Student: How does a nanobody grip a surface where oily side chains sit among charged ones? The target is an Imm63 family immunity protein from an unclassified Fictibacillus: MDKESLESIKKVVDHYAKLINVHTYHLTYGFSKDFAIPHIEVDETGYHYAIVERGVELKRLTTTDLNELLFAIFDGITYETALKYEVENRVENQDSRIISFKKQEELLGVINEKWRMKQELYHKEILKRSPYKRRTGNEGIS

The starting nanobody is: EVQLVESGGGVVQPGGSLRLSCVASRILFRTSYLAWYRQTPGNQRDWLATIMRFGSTEYADSVKGRFTVSRDNAKNTVYLQMNSLRPEDTALYYCRDEYYGYWGQGTLVTVSS

Predicted complex (target, then binder):
Amino acid sequence: MDKESLESIKKVVDHYAKLINVHTYHLTYGFSKDFAIPHIEVDETGYHYAIVERGVELKRLTTTDLNELLFAIFDGITYETALKYEVENRVENQDSRIISFKKQEELLGVINEKWRMKQELYHKEILKRSPYKRRTGNEGIS
Amino acid sequence: EVQLVESGGGVVQPGGSLRLSCVASRILFRTSYLAWYRQTPGNQRDWLATIMRFGSTEYADSVKGRFTVSRDNAKNTVYLQMNSLRPEDTALYYCRDEYYGYWGQGTLVTVSS
């Protein structure tokens, strides 16, 4: 069973981050910084993506699939980036997700088209339950 | 299913302060992206502030310097500290999950002399 090392994973992450011009300083390898900063572990059971705040583990994804690990990492990075983009490009009287969802999908697609498609489908599921609306709660159709 | 519950609203005099809370019924990690809005009768909900997972914040110009958003992820809670309140800040205040699009029920703030 050949698992990628933390060093190898970091090189891939840094390469992908460069493709979309983002920082990865809120990601650590092999140790936790706490403060809800994600970190990566590799051990006999596989790859781990974990988030800890004030000593409480808020999330742990464990997988043997490197692509699933990398998607979890970039799902977080691209969403944060997309939110900042939406605030800077805000359109009055429009659901913020129109811009932020599209932007996240575009960023993922620069790295991996299957990631864009996966996230697009997930966003469509969210929108079935909570359709786009104007900020007044009125239906935003048209 | 995430439910958002705002609290801390009330009546305060001009120049006063209030702290609002928004508690999420459970953490979905992506609900880390919460925002505050407010609404006066007959108007749309105006965005006030957003807080990101790692604590960075964005503010509308109308409240910058007077309002501060903060978070406590271990308690599933986001706060809005409102200082130097003015009568025009009278509104129903909502928190919103900016990813899933869920709204809380709102908490009323009245600033009256």
């Amino acid at each position: 069973m050949d698992k990628e090392s933390l060093e190898s994973i970091k090189k891939v992450v840094d390469h992908y981050a460069k493709l979309i011009n983002v920082h990865t300083y809120h990601l650590t390898y092999g140790f936790s910084k706490d403060f809800a900063i994600p970190h990566i572990e590799v051990d006999e059971t596989g790859y781990h993506y974990a988030i800890v705040e004030r000593g409480v583990e808020l999330k742990r994804l464990t997988t043997t699939d490197l692509n699933e690990l990398l998607f979890a990492i970039f799902d977080g990075i691209t969403y944060e980036t997309a939110l900042k983009y939406e605030v800077e490009n805000r359109v009055e009287n429009q659901d913020s997700r129109i811009i932020s969802f599209k932007k996240q999908e575009e960023l993922l697609g620069v790295i991996n088209e299957k990631w864009r498609m996966k996230q697009e489908l997930y966003h469509k599921e969210i929108l079935k339950r909570s359709p786009y609306k104007r900020r007044t709660g009125n239906e935003g159709i048209s | 299913e995430v439910q958002l519950v705002e609290s801390g609203g009330g009546v305060v005099q001009p120049g006063g302060s209030l702290r609002l809370s928004c508690v999420a019924s459970r953490i979905l990690f992506r609900t880390s992206y919460l925002a505050w809005y407010r609404q006066t009768p007959g108007n749309q909900r105006d965005w006030l502030a957003t807080i990101m997972r790692f604590g960075s914040t964005e503010y509308a110009d109308s409240v910058k310097g007077r309002f501060t958003v903060s978070r406590d992820n271990a308690k599933n809670t986001v706060y809005l500290q409102m200082n130097s309140l003015r009568p025009e800040d009278t509104a129903l205040y909502y928190c919103r999950d900016e990813y899933y699009g869920y709204w809380g029920q709102g908490t009323l703030v009245t600033v009256s002399s």

Tutor: It must cover nonpolar patches without burying unpaired charges. Every structure and outcome here is a computed prediction, untested by experiment. Numbering runs sequentially along each chain, without an antibody scheme. Each round mutates the template, the best binder so far, and only improvements carry forward.

Student: What happens with Y33F/R96S, in CDR1 and CDR3?

Tutor: It is predicted to bind worse. Binder Phe33 keeps tyrosine's contacts with target Tyr79, Glu80 and Leu83, but serine loses binder Arg96's salt bridge to target Asp95, and the pose shifts. The missing charge pair is a plausible cause.

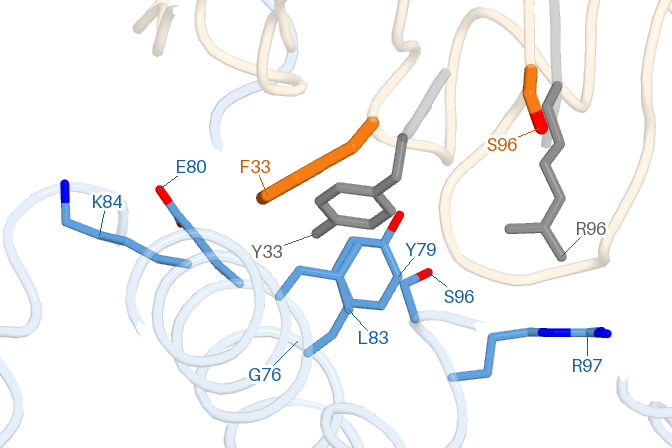
Y33F/R96S near target Tyr79, Leu83 and Ser96, with old side chains gray, new ones orange and target residues blue. Throughout, dashed lines are the polar contacts of just the one model drawn; the discussion ignores those that don't recur across predictions.

Student: And F29Y/R96T?

Tutor: That is expected to reduce affinity greatly. In CDR1, Phe29 rests on target Ile51, whereas tyrosine finds no stable partner. Binder Thr96 hydrogen-bonds to target Lys133 in a shifted pose, but the salt bridge is gone again.

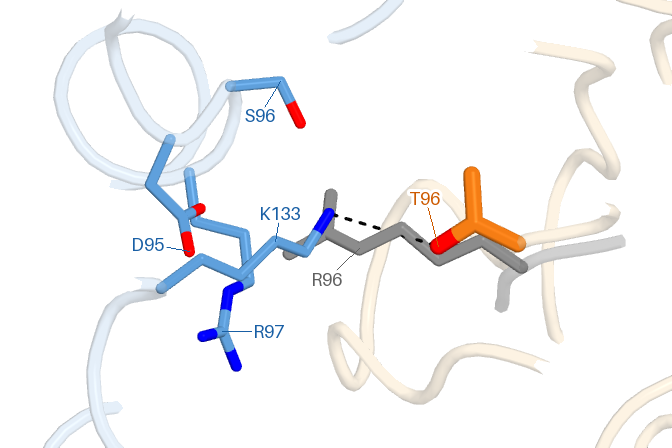
R96T near target Asp95 and Lys133.

Student: What about Y33T/Y100F?

Tutor: The pair is predicted to bind more weakly. Binder Thr33 no longer reaches target Glu80. CDR3's Phe100 keeps its backbone bonds and its contact with target Ile126, but lacks the hydroxyl that bonded to target Tyr122. Either loss could matter.

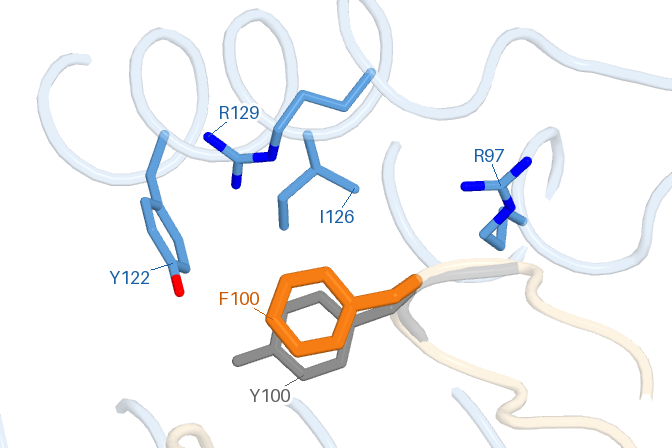
Y100F beside target Tyr122 and Ile126.

Student: How does Y33Q/Y102N fare?

Tutor: It is predicted to bind far worse. Binder Gln33 keeps target Leu83 but loses Tyr79 and Glu80, while CDR3 position 102 only grazes the target either way. The contacts don't clearly explain so large a drop.

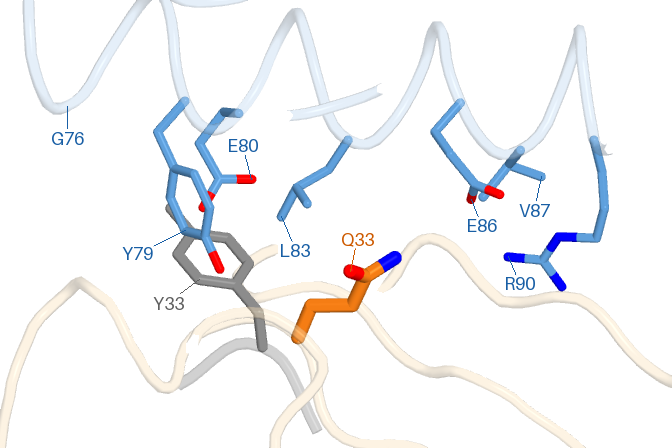
Y33Q near target Tyr79, Glu80 and Leu83.

Student: What does M52L/E58A do in CDR2?

Tutor: It is expected to enhance affinity, and becomes the template. Binder position 52 keeps target Leu83 and Lys84 while exchanging Glu80 for Val87, which binder Ala58 still touches. Removing a carboxylate beside valine may help. The pose also shifts, and binder Tyr33 now bonds to target Glu86 and Ser100.

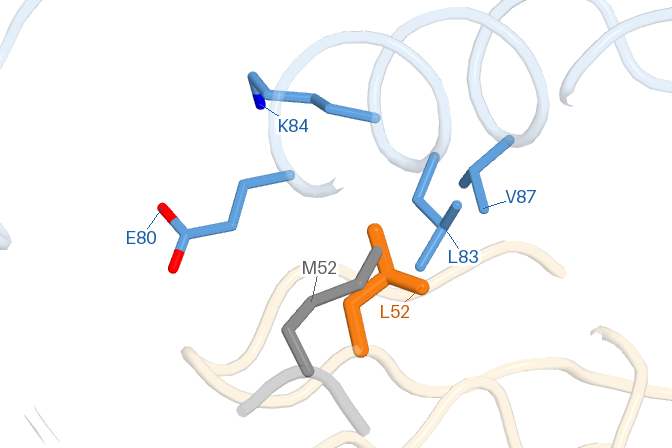
M52L beside target Leu83, Lys84 and Val87.

Student: On that template, Y33G/T50R/F54Y?

Tutor: This round is predicted to bind worse. Glycine removes binder Tyr33's side-chain bonds, and CDR2's Arg50 loses threonine's bond to target Arg90. Those losses may outweigh binder Tyr54's added contact with target Ala36 and Pro38.

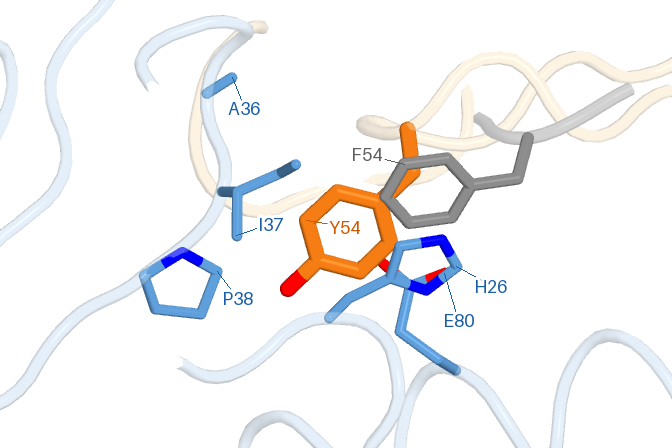
F54Y near target His26, Ala36, Ile37 and Pro38.

Student: And Y33N/L52K?

Tutor: It is predicted to bind much more weakly. Both original residues lie against target Leu83, which may suit polar replacements poorly, but the variant's placement is too uncertain to read contacts from.

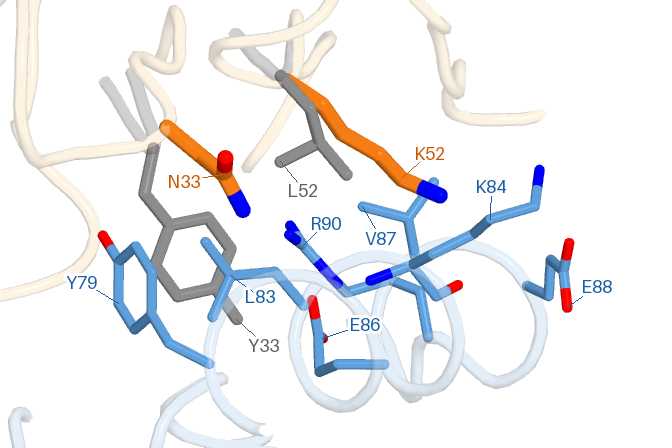
Y33N/L52K laid onto the template's pose, near target Leu83, Lys84 and Val87.

Student: What comes of Y33A/E98L?

Tutor: These mutations are expected to reduce affinity. Binder Ala33 keeps target Leu83 but loses tyrosine's hydrogen bonds. CDR3's Leu98 gives up glutamate's salt bridge to target Arg90 and, in a shifted pose, only brushes the surface, apparently gaining little in return.

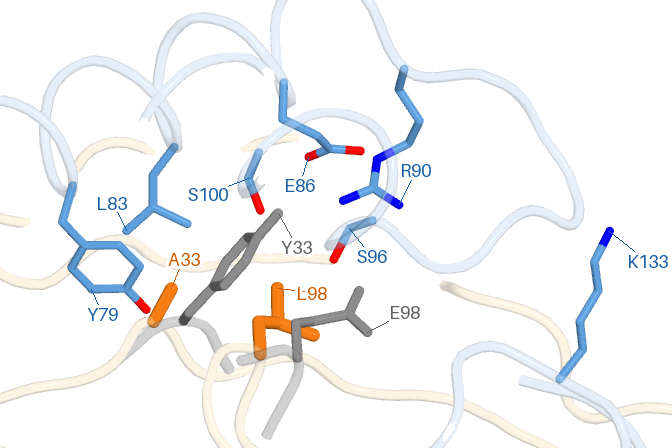
Y33A/E98L near target Leu83, Glu86 and Arg90.

Student: And R30V/E98L?

Tutor: That one is predicted to bind more tightly, so both mutations stay. CDR1's Val30 keeps arginine's contact with target Leu58 and adds Ala36. Binder Leu98 again forfeits the salt bridge, but now settles on target Leu83. Nonpolar packing seems to repay the loss, depending on the accompanying mutation.

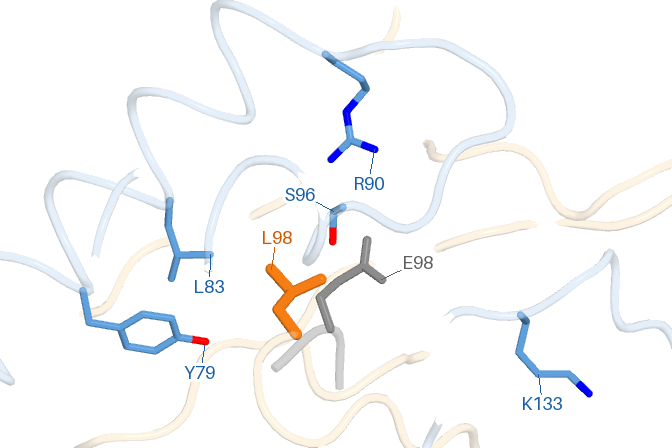
E98L near target Leu83 and Arg90.

Student: What about S32L/Y33A/A58F?

Tutor: It is predicted to bind better and becomes the template. Binder Phe58 spans target Lys84 and Val87, where alanine reached only the valine. Binder position 32 has no lasting contact before or after, and Ala33 surrenders tyrosine's packing and its bond to target Glu80. The new ring may compensate, though this round doesn't isolate it.

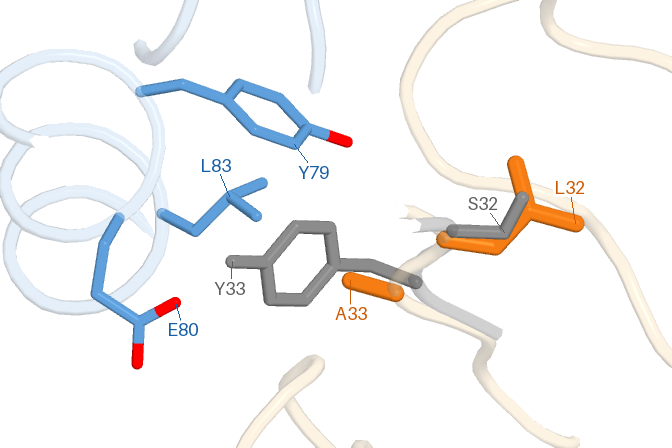
S32L/Y33A with target Tyr79, Glu80 and Leu83.

Student: How does V30A/F54S/F58A compare?

Tutor: It is predicted to bind far worse. Binder Ala30 loses target Ala36, and binder Ala58 loses target Lys84. Binder Ser54 trades ring packing against target His26, Ile37 and Pro38 for a hydrogen bond to Glu80. Together, the smaller side chains probably bury too little surface.

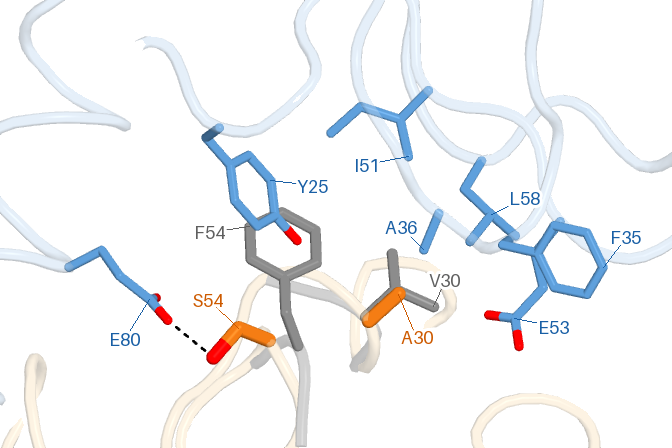
V30A/F54S near target Ala36, Leu58 and Glu80.

Student: And L28D/L52H/R53K?

Tutor: Those are expected to reduce affinity sharply. CDR1's Asp28 swaps packing on target Leu58 and Lys59 for a salt bridge to that lysine. Binder His52 and Lys53 stay against target Glu80 and add hydrogen bonds to it, the lysine's involving backbone. New polar bonds may not repay the cost of shedding water.

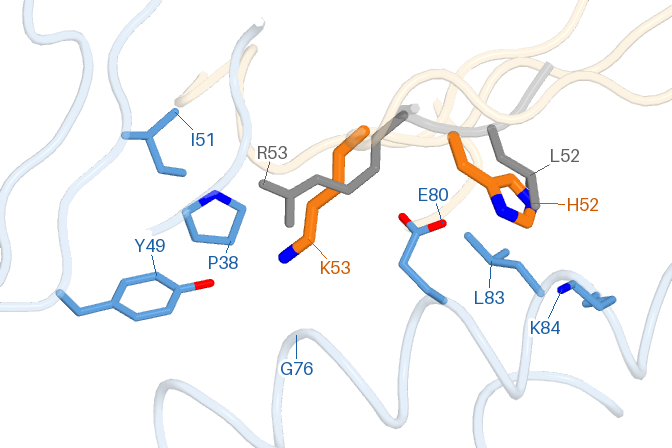
L52H/R53K near target Gly76, Glu80 and Leu83.

Student: What does V30M/F54R/F58I give?

Tutor: A design predicted to bind much more weakly. Binder Met30 loses valine's contacts, while Ile58 keeps phenylalanine's partners. Binder Arg54 pairs with target Glu80 but leaves Ile37. Again, a salt bridge seems a poor exchange for nonpolar fit.

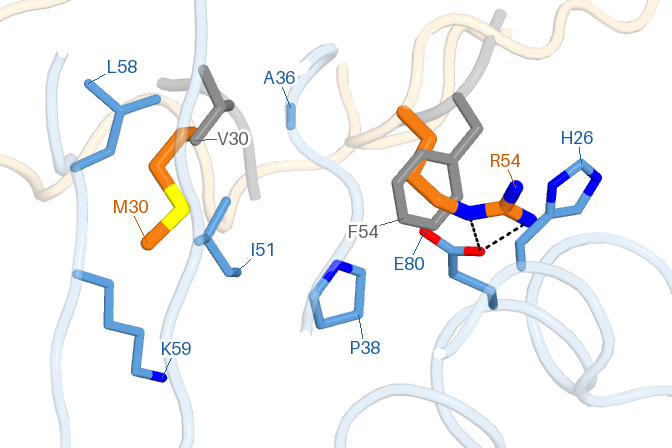
V30M/F54R near target His26, Leu58 and Glu80.

Student: How about L28I/L98F?

Tutor: It is predicted to bind far worse. Binder Ile28 loses leucine's hold on target Leu58 and Lys59, while binder Phe98 still touches only target Leu83. Both replacements are nonpolar, which suggests that shape matters too.

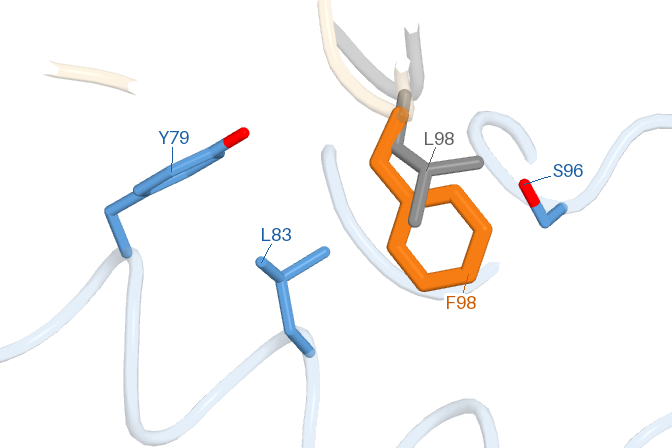
L98F near target Tyr79 and Leu83.

Student: And V30L/Y99L?

Tutor: The pair is expected to reduce affinity. Binder Leu30 slips off target Ala36 and Leu58. CDR3's Leu99 keeps target Tyr79, Phe101 and Ile126, but loses His123 and tyrosine's hydrogen bond to Gln119. A new backbone bond to target Arg97 apparently falls short of compensating.

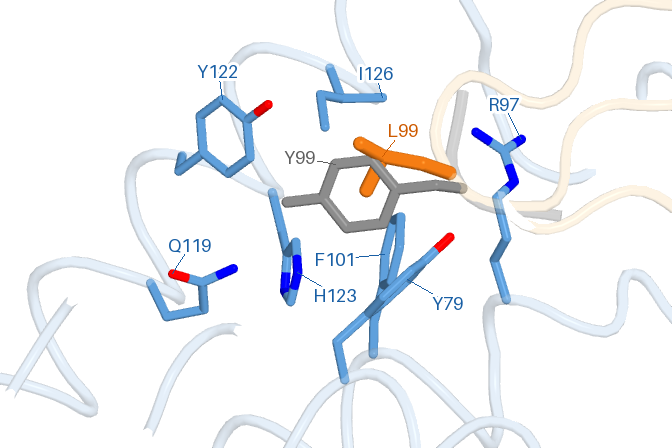
Y99L among target Tyr79, Phe101, Gln119 and His123.

Student: What happens with T50Y/L98P?

Tutor: It is predicted to bind about as well, so the template stands. Binder Tyr50 keeps target Val87 and adds Leu83, which binder Pro98 touches just as leucine did. The extra contact brings no evident net gain.

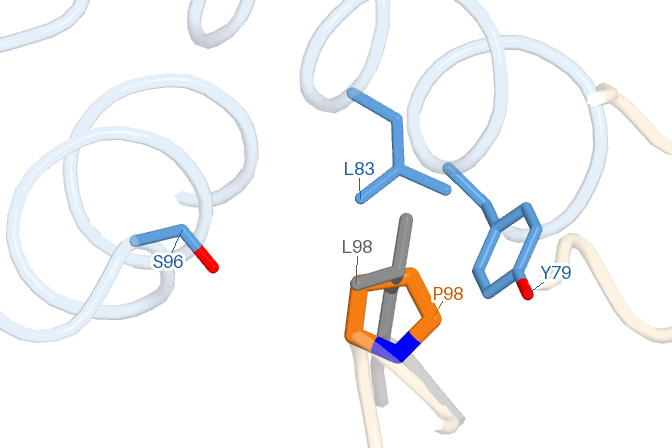
L98P near target Tyr79 and Leu83.

Student: And R53A/R96Q?

Tutor: That is predicted to bind far more weakly. Binder Ala53 replaces packing against target Glu80 with a backbone bond, and binder Gln96 loses the salt bridge to target Asp95. Every replacement of binder Arg96 accompanies a setback, though none is made alone.

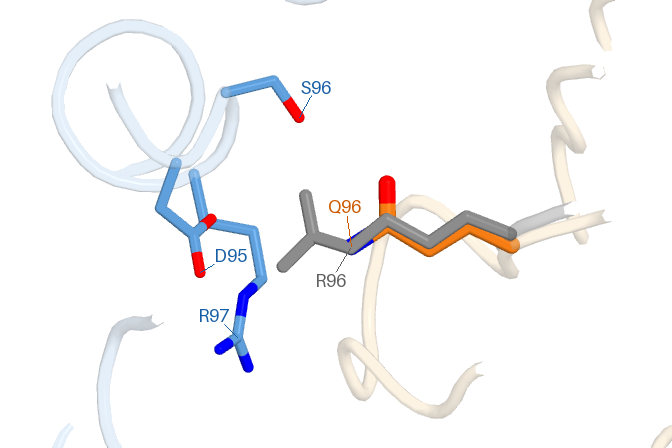
R96Q near target Asp95, Ser96 and Arg97.

Student: Which design comes out best overall?

Tutor: The one carrying R30V/S32L/Y33A/M52L/E58F/E98L, which has a confidently modelled interface and is predicted to bind far better than the start: EVQLVESGGGVVQPGGSLRLSCVASRILFVTLALAWYRQTPGNQRDWLATILRFGSTFYADSVKGRFTVSRDNAKNTVYLQMNSLRPEDTALYYCRDLYYGYWGQGTLVTVSS

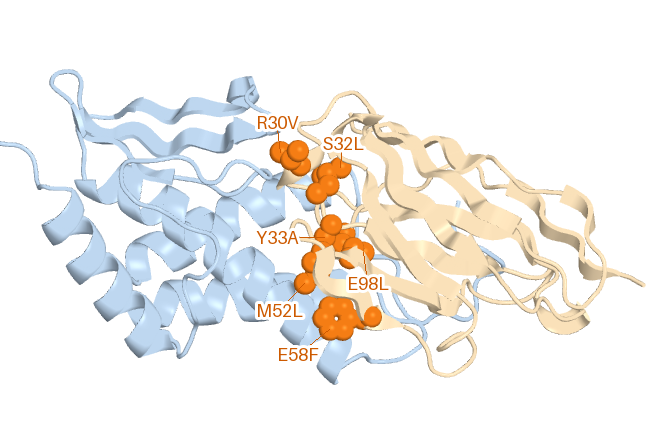
The final complex, with the target pale blue, the binder pale orange and mutated side chains as orange spheres.

Student: So what does this target want from a binder?

Tutor: The predictions favor well-fitted nonpolar side chains: binder Leu28 and Val30 against target Leu58, binder Phe54 against target His26, Ile37 and Pro38, and binder Leu52, Phe58 and Leu98 along the target helix bearing Leu83 and Val87. In CDR3 they also favor Arg96 opposite target Asp95, and tyrosines at 99 and 100 against target Ile126. Binder position 33 can be small in a suitable context, and 50 and 98 tolerate some change.

They disfavor trading packing for polar bonds at binder positions 28, 52 and 54, removing the charge at 96, and assuming that similar nonpolar residues are interchangeable at 28 or 30. Because the mutations come in groups, each preference remains an inference.